The starting design was a 79-residue minibinder that lay against a DUF1617 family protein from Brevibacillus, holding on with two helices and the loop between them.

Target sequence: MKFYNYELKNFYDFLLSIELRGKQSRMRTKLCKLIGERLHEITDERDKLIAEFVERDENNNPLTKEAEGGKLKYILRDTEAFAKEYDLLMQEEFIIEENEVNKDMLMTVADVVLNLDIPLKGQEAILHERYCEVLESLNYYQINKRV

Starting binder: DDDDEFTEEQLQQGLIFIQQLYPLLKDSKYELVSDDDDDDDDFIDLIRAFGSLFPKRVGNESAKEKIISEAIKYFKSAQ

The two are predicted to dock like this:
Amino acid sequence: MKFYNYELKNFYDFLLSIELRGKQSRMRTKLCKLIGERLHEITDERDKLIAEFVERDENNNPLTKEAEGGKLKYILRDTEAFAKEYDLLMQEEFIIEENEVNKDMLMTVADVVLNLDIPLKGQEAILHERYCEVLESLNYYQINKRV
Amino acid sequence: DDDDEFTEEQLQQGLIFIQQLYPLLKDSKYELVSDDDDDDDDFIDLIRAFGSLFPKRVGNESAKEKIISEAIKYFKSAQ
């Protein structure tokens, strides 16, 4: 199973939005745990990237200014360059290997998503179509689809 | 025949792309600002930068300003 990093937050939220019970719920939650661990890694890398672009004084301390509610705001040196590096991070692939350990989880979730019986419109329909495309590409699911 | 048009689907895919990027930034302890007093300008600068990335990736520069405009409108109405 392969997704871009930038797809993971919406996919995580979509999976958790599905009312499930028993094995289906456990397998969906297992996949969400793996996605959540990746999302945490992404946010850590994002914070390192922000720290590279923060303006600093002569003592290497971050420049800040006061914002609403007494919060301190950091000042970015180059927004366009930051967005480019952030996009490179977001275009990295998250891969869950199709092996015996992951097989039951991936197949159970694929069946749930591909057989989702709720009305969808707008952006939800576009995202659901993308998720179906990814899950239909699983080698095991391609074999079952022939039957 | 009709396949040269910038479709509504392509516009929505570009908008979804920007919408997926921004929530991961919004949850940062680093609030992203320019050296101005106006926070909306920093937000707009980021949306413009992201919108510029999508047309280059798919090779469709004609969609750039439309995607940026719709993304700005979306995020202002959602806040």
């Amino acid at each position: 199973m392969k997704f871009y990093n930038y797809e993971l937050k919406n996919f995580y939220d979509f999976l958790l939005s599905i009312e499930l019970r028993g094995k289906q719920s456990r397998m969906r939650t297992k996949l969400c745990k793996l996605i959540g661990e990746r999302l945490h890694e992404i946010t850590d890398e994002r914070d390192k990237l922000i720290a590279e672009f923060v303006e600093r004084d002569e003592n290497n301390n971050p420049l800040t200014k006061e914002a609403e509610g007494g919060k301190l705001k950091y000042i970015l040196r180059d927004t366009e360059a930051f967005a480019k590096e952030y996009d490179l991070l977001m275009q990295e692939e998250f891969i869950i290997e199709e092996n015996e350990v992951n097989k039951d989880m991936l197949m159970t979730v694929a069946d749930v998503v591909l057989n989702l019986d709720i009305p969808l419109k707008g952006q939800e329909a576009i995202l659901h179509e993308r998720y179906c495309e990814v899950l239909e590409s699983l080698n095991y699911y391609q074999i079952n689809k022939r039957v | 025949d009709d396949d040269d048009e910038f479709t509504e689907e392509q516009l929505q895919q570009g908008l979804i792309f920007i919408q997926q990027l921004y929530p991961l930034l919004k949850d940062s302890k680093y609030e992203l600002v320019s050296d101005d007093d106006d926070d909306d300008d920093d937000f707009i600068d980021l949306i413009r930068a992201f919108g510029s990335l999508f047309p280059k990736r798919v090779g469709n520069e004609s969609a750039k300003e439309k995607i940026i405009s719709e993304a700005i409108k979306y995020f202002k109405s959602a806040q």

Helix 1 ran past the target's Ile126 and Tyr6 toward Tyr86 and Met90. The loop followed the target's surface around Ile50 and Lys73, and helix 2 covered its helical stretch from Thr79 to Gln91. Nothing was tested at the bench: all structures and effects on binding are model predictions. Each mutant was compared with the template, the best binder up to that point.

V33K replaced a loop valine that rested on the target's Lys73 and Ile75 and made a backbone hydrogen bond with its Leu76. The change was predicted to be neutral, and the template stayed. The lysine only grazed target Lys65 and Ile75, suggesting that the valine's contacts were dispensable.

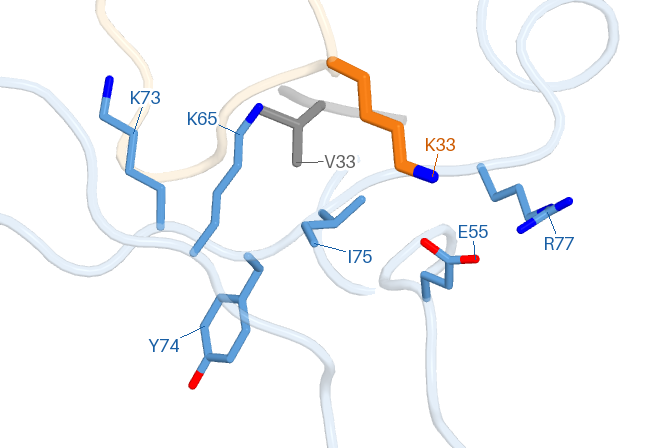
V33K near target Lys65, Lys73 and Ile75, with the old side chain gray, the new one orange and target residues blue. Here and below, any dashes link polar atoms that lie close in one sampled model; the text counts only contacts that most of the models share.

In I16W/L24Q/L25D/D39W, Ile16 had lain against the target's Gln123, Ile126 and Leu127, Leu24 against its Arg46 and Met90, and Leu25 against its Arg46, Phe82 and Tyr86. Asp39 had no lasting partner. This mutant was predicted to be severely damaging, and the model could not place it reliably. Putting polar groups on largely nonpolar surface may have hurt, though no single mutation can be blamed.

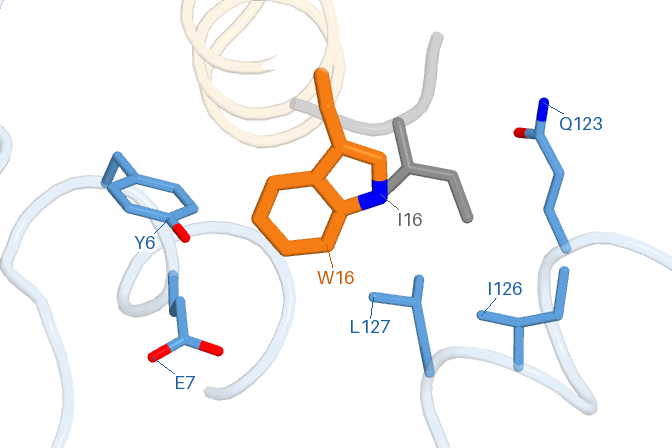
I16W, overlaid on the earlier pose, beside target Gln123, Ile126 and Leu127.

L15N/L21N/S34D/A49H changed three residues on the fringe of the interface, plus Leu21, which nestled against target Tyr86 and Met90 and hydrogen-bonded to Tyr86 through its backbone. The calculation disfavored it and left its position uncertain. Losing the nonpolar side chain at 21 was one plausible cause.

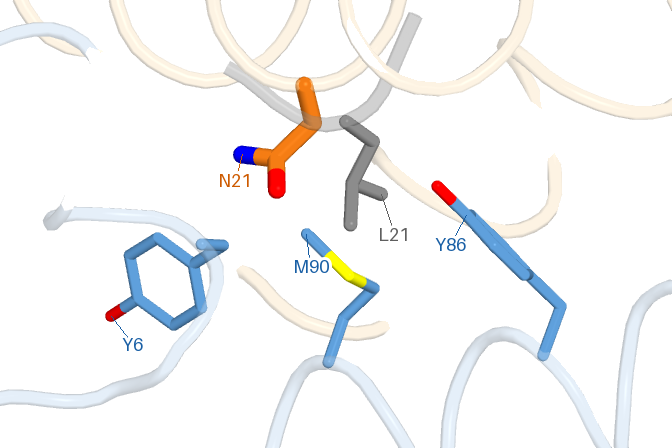
L21N with target Tyr6, Tyr86 and Met90.

L53F enlarged a helix 2 leucine that touched the target's Ala83 and Asp87. It was predicted to be tolerated, with no real gain, and was not kept. The ring retained both neighbors and reached target Lys84, so there appeared to be room but little reward for filling it.

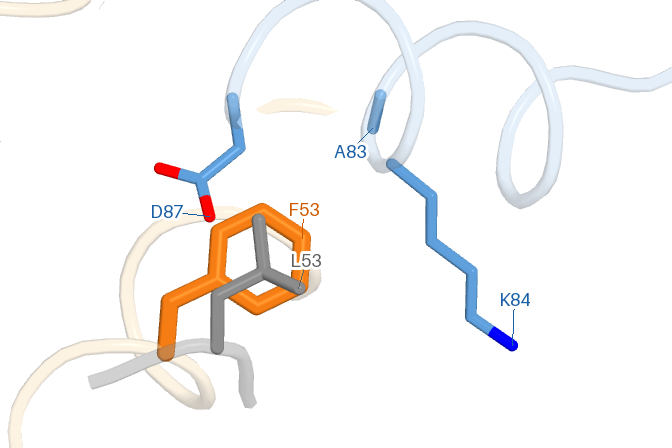
L53F beside target Ala83, Lys84 and Asp87.

Next came L15V/Y30F/L53I/I68V. Tyr30 had rested on the target's Asp47, Ile50 and Tyr74, and Leu53 on its Ala83 and Asp87; Leu15 just brushed target Gln123, and Ile68 had no steady contact. The combination was predicted to be beneficial and became the template. Phe30 kept target Ile50 and Tyr74, Ile53 kept Asp87, and neither valine engaged the target. A ring without a hydroxyl may suit that nonpolar patch, but the credit belongs to the set.

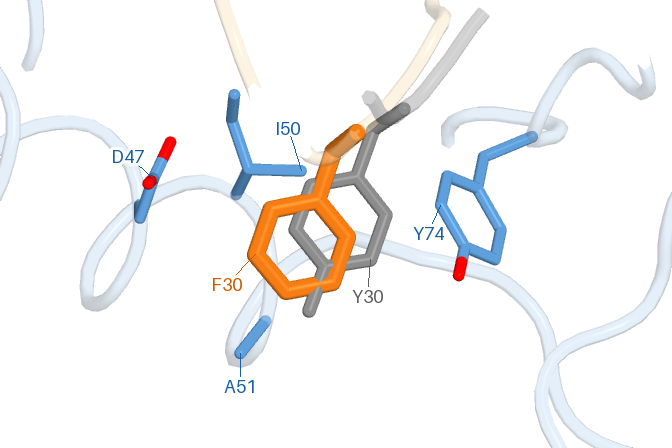
Y30F among target Asp47, Ile50, Ala51 and Tyr74.

L21N/F30Y/V33Y/L46Y altered Leu21 on target Tyr86 and Met90, Phe30 on target Ile50 and Tyr74, the now marginal Val33, and Leu46 on target Leu76, Thr79 and Phe82. It scored far below the template, with no dependable binding mode. Disturbing several nonpolar contacts at once was probably too much.

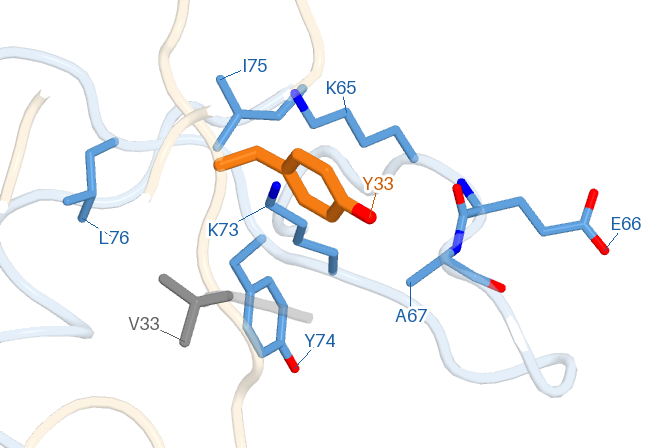
V33Y, overlaid on the earlier pose, near target Lys73, Ile75 and Leu76.

L21F/F30Y/A49K/I53Y revisited Leu21 and Phe30, with those same partners, along with Ala49, which skimmed target Thr79, Glu80 and Ala83, and Ile53 on target Asp87. It was expected to reduce affinity sharply. The model settled on no clear arrangement; since every side chain grew, crowding was a possibility.

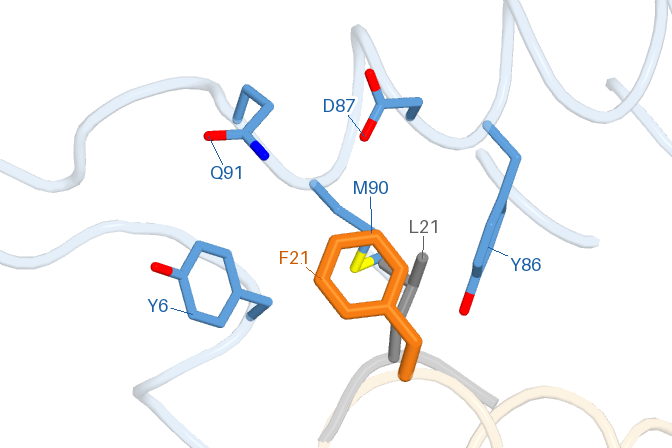
L21F beside target Tyr86, Asp87 and Met90.

Q20N shortened a helix 1 glutamine that leaned on the target's Tyr6. This was predicted to be deleterious, and the binder's placement became doubtful. Asparagine keeps the amide but has less reach and forms helices less readily, and either could have mattered.

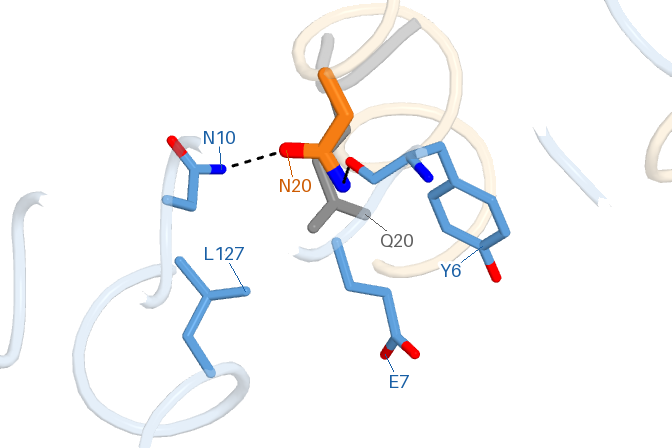
Q20N near target Tyr6, Glu7 and Asn10.

Q20Y/L24M/E31H/L46I involved Gln20 on target Tyr6, Leu24 on target Arg46 and Met90, and Leu46 by target Phe82. It also replaced Glu31, which touched target Lys73 and paired its backbone with target Tyr74. The calculation strongly disfavored the mutant. Without a trustworthy structure, the loss could not be traced to any one site.

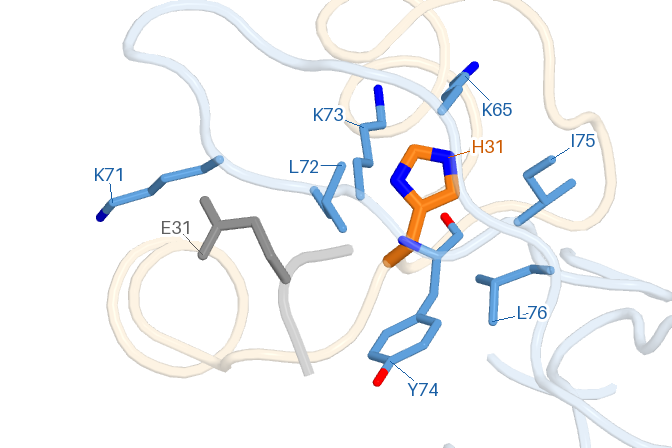
E31H, overlaid on the earlier pose, alongside target Lys71, Lys73 and Tyr74.

L46F exchanged only the leucine lying on the target's Leu76, Thr79 and Phe82. It scored below the template. Phe46 found no stable contact, and elsewhere the binder lost Leu21's backbone hydrogen bond and Leu32's contact with target Ile50. The ring probably fitted poorly and shifted the binder.

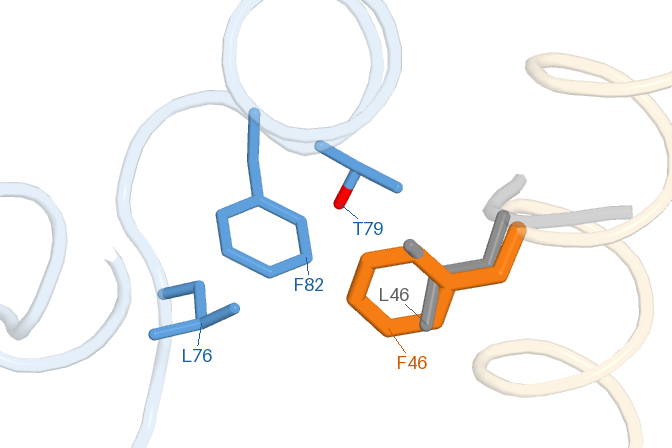
L46F with target Leu76, Thr79 and Phe82.

K29F replaced a loop lysine that only brushed target Asp47 and Tyr74. The mutation was expected to reduce affinity. Phe29 settled onto the target's Ile50 and Leu76, but the binder's Leu21 came off target Tyr86 and its Leu24 off target Met90. The new contacts seem to have cost more valuable ones.

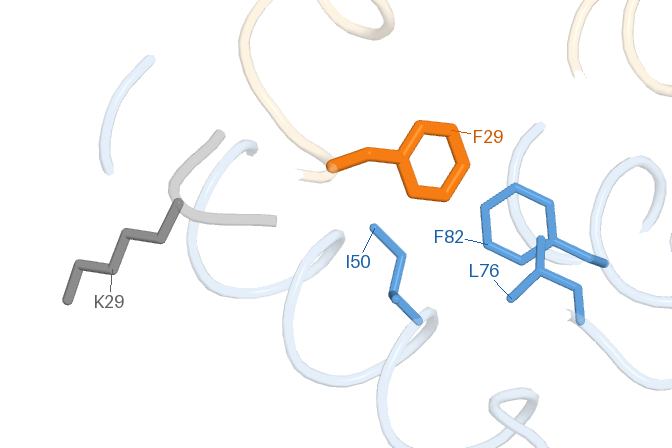
K29F near target Ile50, Leu76 and Phe82, with the old binder overlaid on the new pose.

Q20M/D27E/D42M/R57K changed Gln20, on target Tyr6, and three residues that formed salt bridges: Asp27 with target Arg46, Asp42 with target Lys65, and Arg57 with target Asp87. It was predicted to be damaging, and no convincing complex emerged. Methionine cannot form a salt bridge, and even swaps that preserve charge alter reach, so several causes were possible.

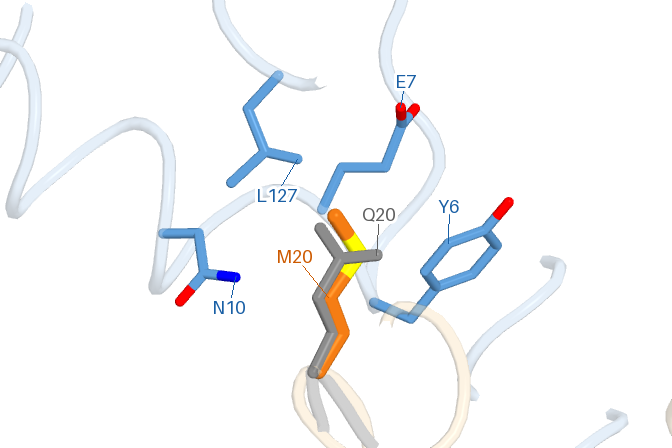
Q20M beside target Tyr6, Glu7 and Leu127.

In L24E/V33D/D45H/Y74K, Leu24 had contacted the target's Arg46 and Met90, Val33 had grazed its Lys73, and Asp45 had touched its Thr79. The binder's own Tyr74 had no steady target contact. The mutant was predicted to be highly deleterious and could not be positioned with confidence. A charge against target Met90 may have been costly, as may disruption of the binder's fold.

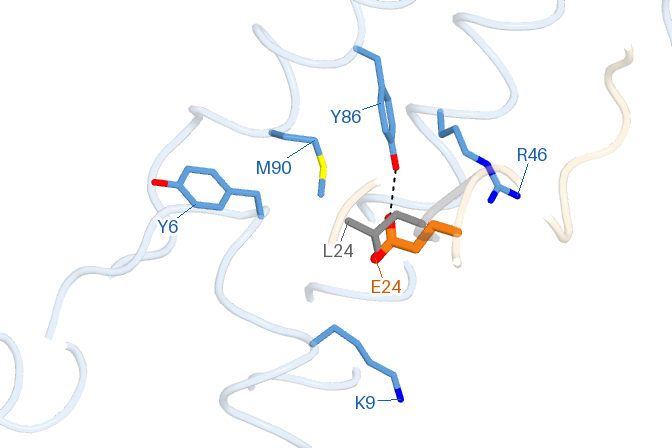
L24E among target Lys9, Arg46 and Met90.

F17I/Q20H/F30L/D37Y replaced Phe17 and Gln20, both on the target's Tyr6, as well as Phe30 on its Ile50 and Tyr74, and the unengaged Asp37. The result scored far below the template, and its binding mode was unresolved. Removing aromatic rings from two separate patches could have weakened both.

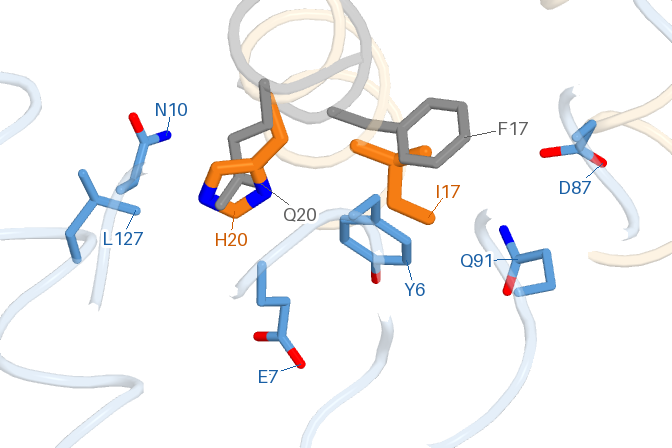
Q20H and F17I around target Tyr6, Glu7 and Leu127.

I53F brought phenylalanine back to position 53, where isoleucine now touched target Asp87. This time the calculation disfavored it. The ring again met target Ala83, Lys84 and Asp87, while the binder's Glu31 lost its backbone bond to target Tyr74. Phenylalanine had matched leucine in the earlier background, so isoleucine may suit this site somewhat better than either.

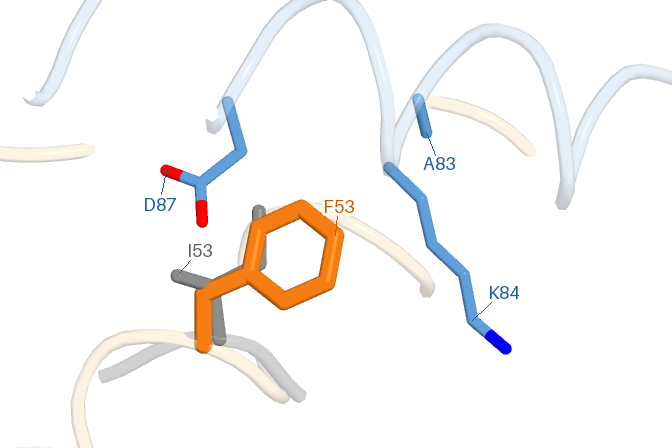
I53F beside target Ala83, Lys84 and Asp87.

E31K reversed the charge of the loop residue that lay against target Lys73 and shared a backbone hydrogen bond with target Tyr74. It was expected to enhance affinity greatly, and the mutant became the template. Lys31 kept the backbone bond but sat near the target's Lys71, while the binder's Asp37 approached target Glu68. These pairs of like charges do not explain the gain. One guess is that a lysine eased repulsion within the very acidic binder.

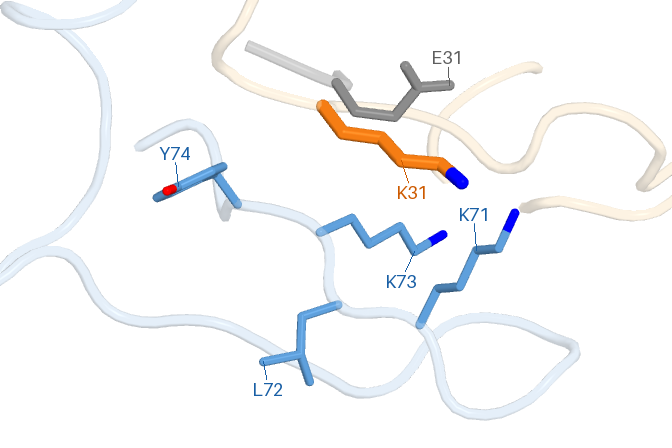
E31K alongside target Lys71, Lys73 and Tyr74.

L21Y put a large, partly polar ring in place of the leucine on target Tyr86 and Met90. It was predicted to be severely damaging. Yet Tyr21 kept those contacts, added target Tyr6, and hydrogen-bonded to target Asp87 and Gln91. The contacts alone do not account for the loss, though accommodating a bigger side chain and stripping water from polar groups may have outweighed them.

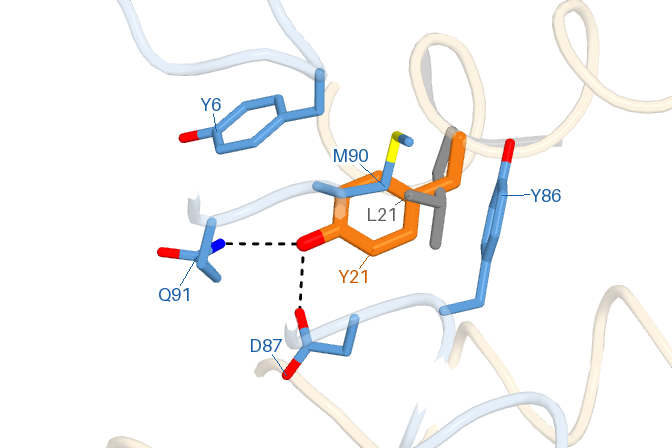
L21Y among target Tyr6, Tyr86, Asp87, Met90 and Gln91.

The best design overall carried L15V/Y30F/E31K/L53I/I68V. It scored far above the starting binder, and its interface was predicted with confidence.

Final binder: DDDDEFTEEQLQQGVIFIQQLYPLLKDSKFKLVSDDDDDDDDFIDLIRAFGSIFPKRVGNESAKEKIVSEAIKYFKSAQ

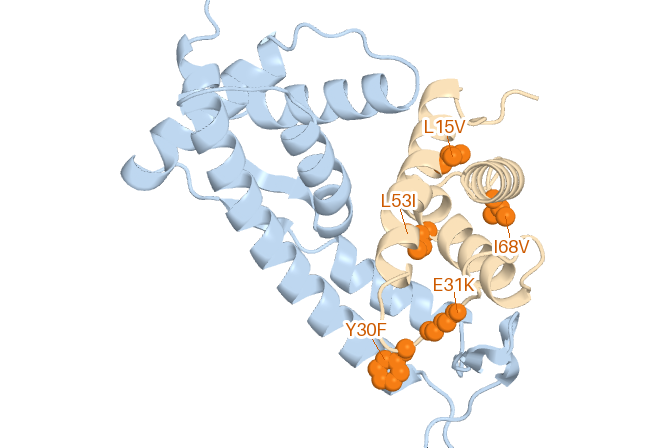
The final complex, with the target pale blue, the binder pale orange and side chains that differ from the start as orange spheres.

For this target, the predictions favor a largely nonpolar interface. On helix 1, Ile16 covers target Ile126 and Leu127, Phe17 and Gln20 meet target Tyr6, and leucines 21, 24 and 25 spread over target Arg46, Phe82, Tyr86 and Met90. The loop's Phe30 and Leu32 rest on target Ile50 and Tyr74. From helix 2, Leu46, Phe50 and Ile53 follow the target from Thr79 to Asp87. Salt bridges complete the modelled interface, joining Asp40 and Asp42 to target Lys73 and Arg57 to target Asp87.

Single mutations give the firmest guidance. The calculation prefers glutamine to asparagine at 20, leucine to the aromatic rings tried at 21 and 46, isoleucine to phenylalanine at 53, and, by a wide margin, lysine to glutamate at 31. Position 33 appears forgiving. The predictions argue against phenylalanine at 29 and, more tentatively, against polar replacements for the helix 1 leucines. Above all, they discourage adding bulk just to gain contacts, since no single swap to an aromatic ring improved predicted binding.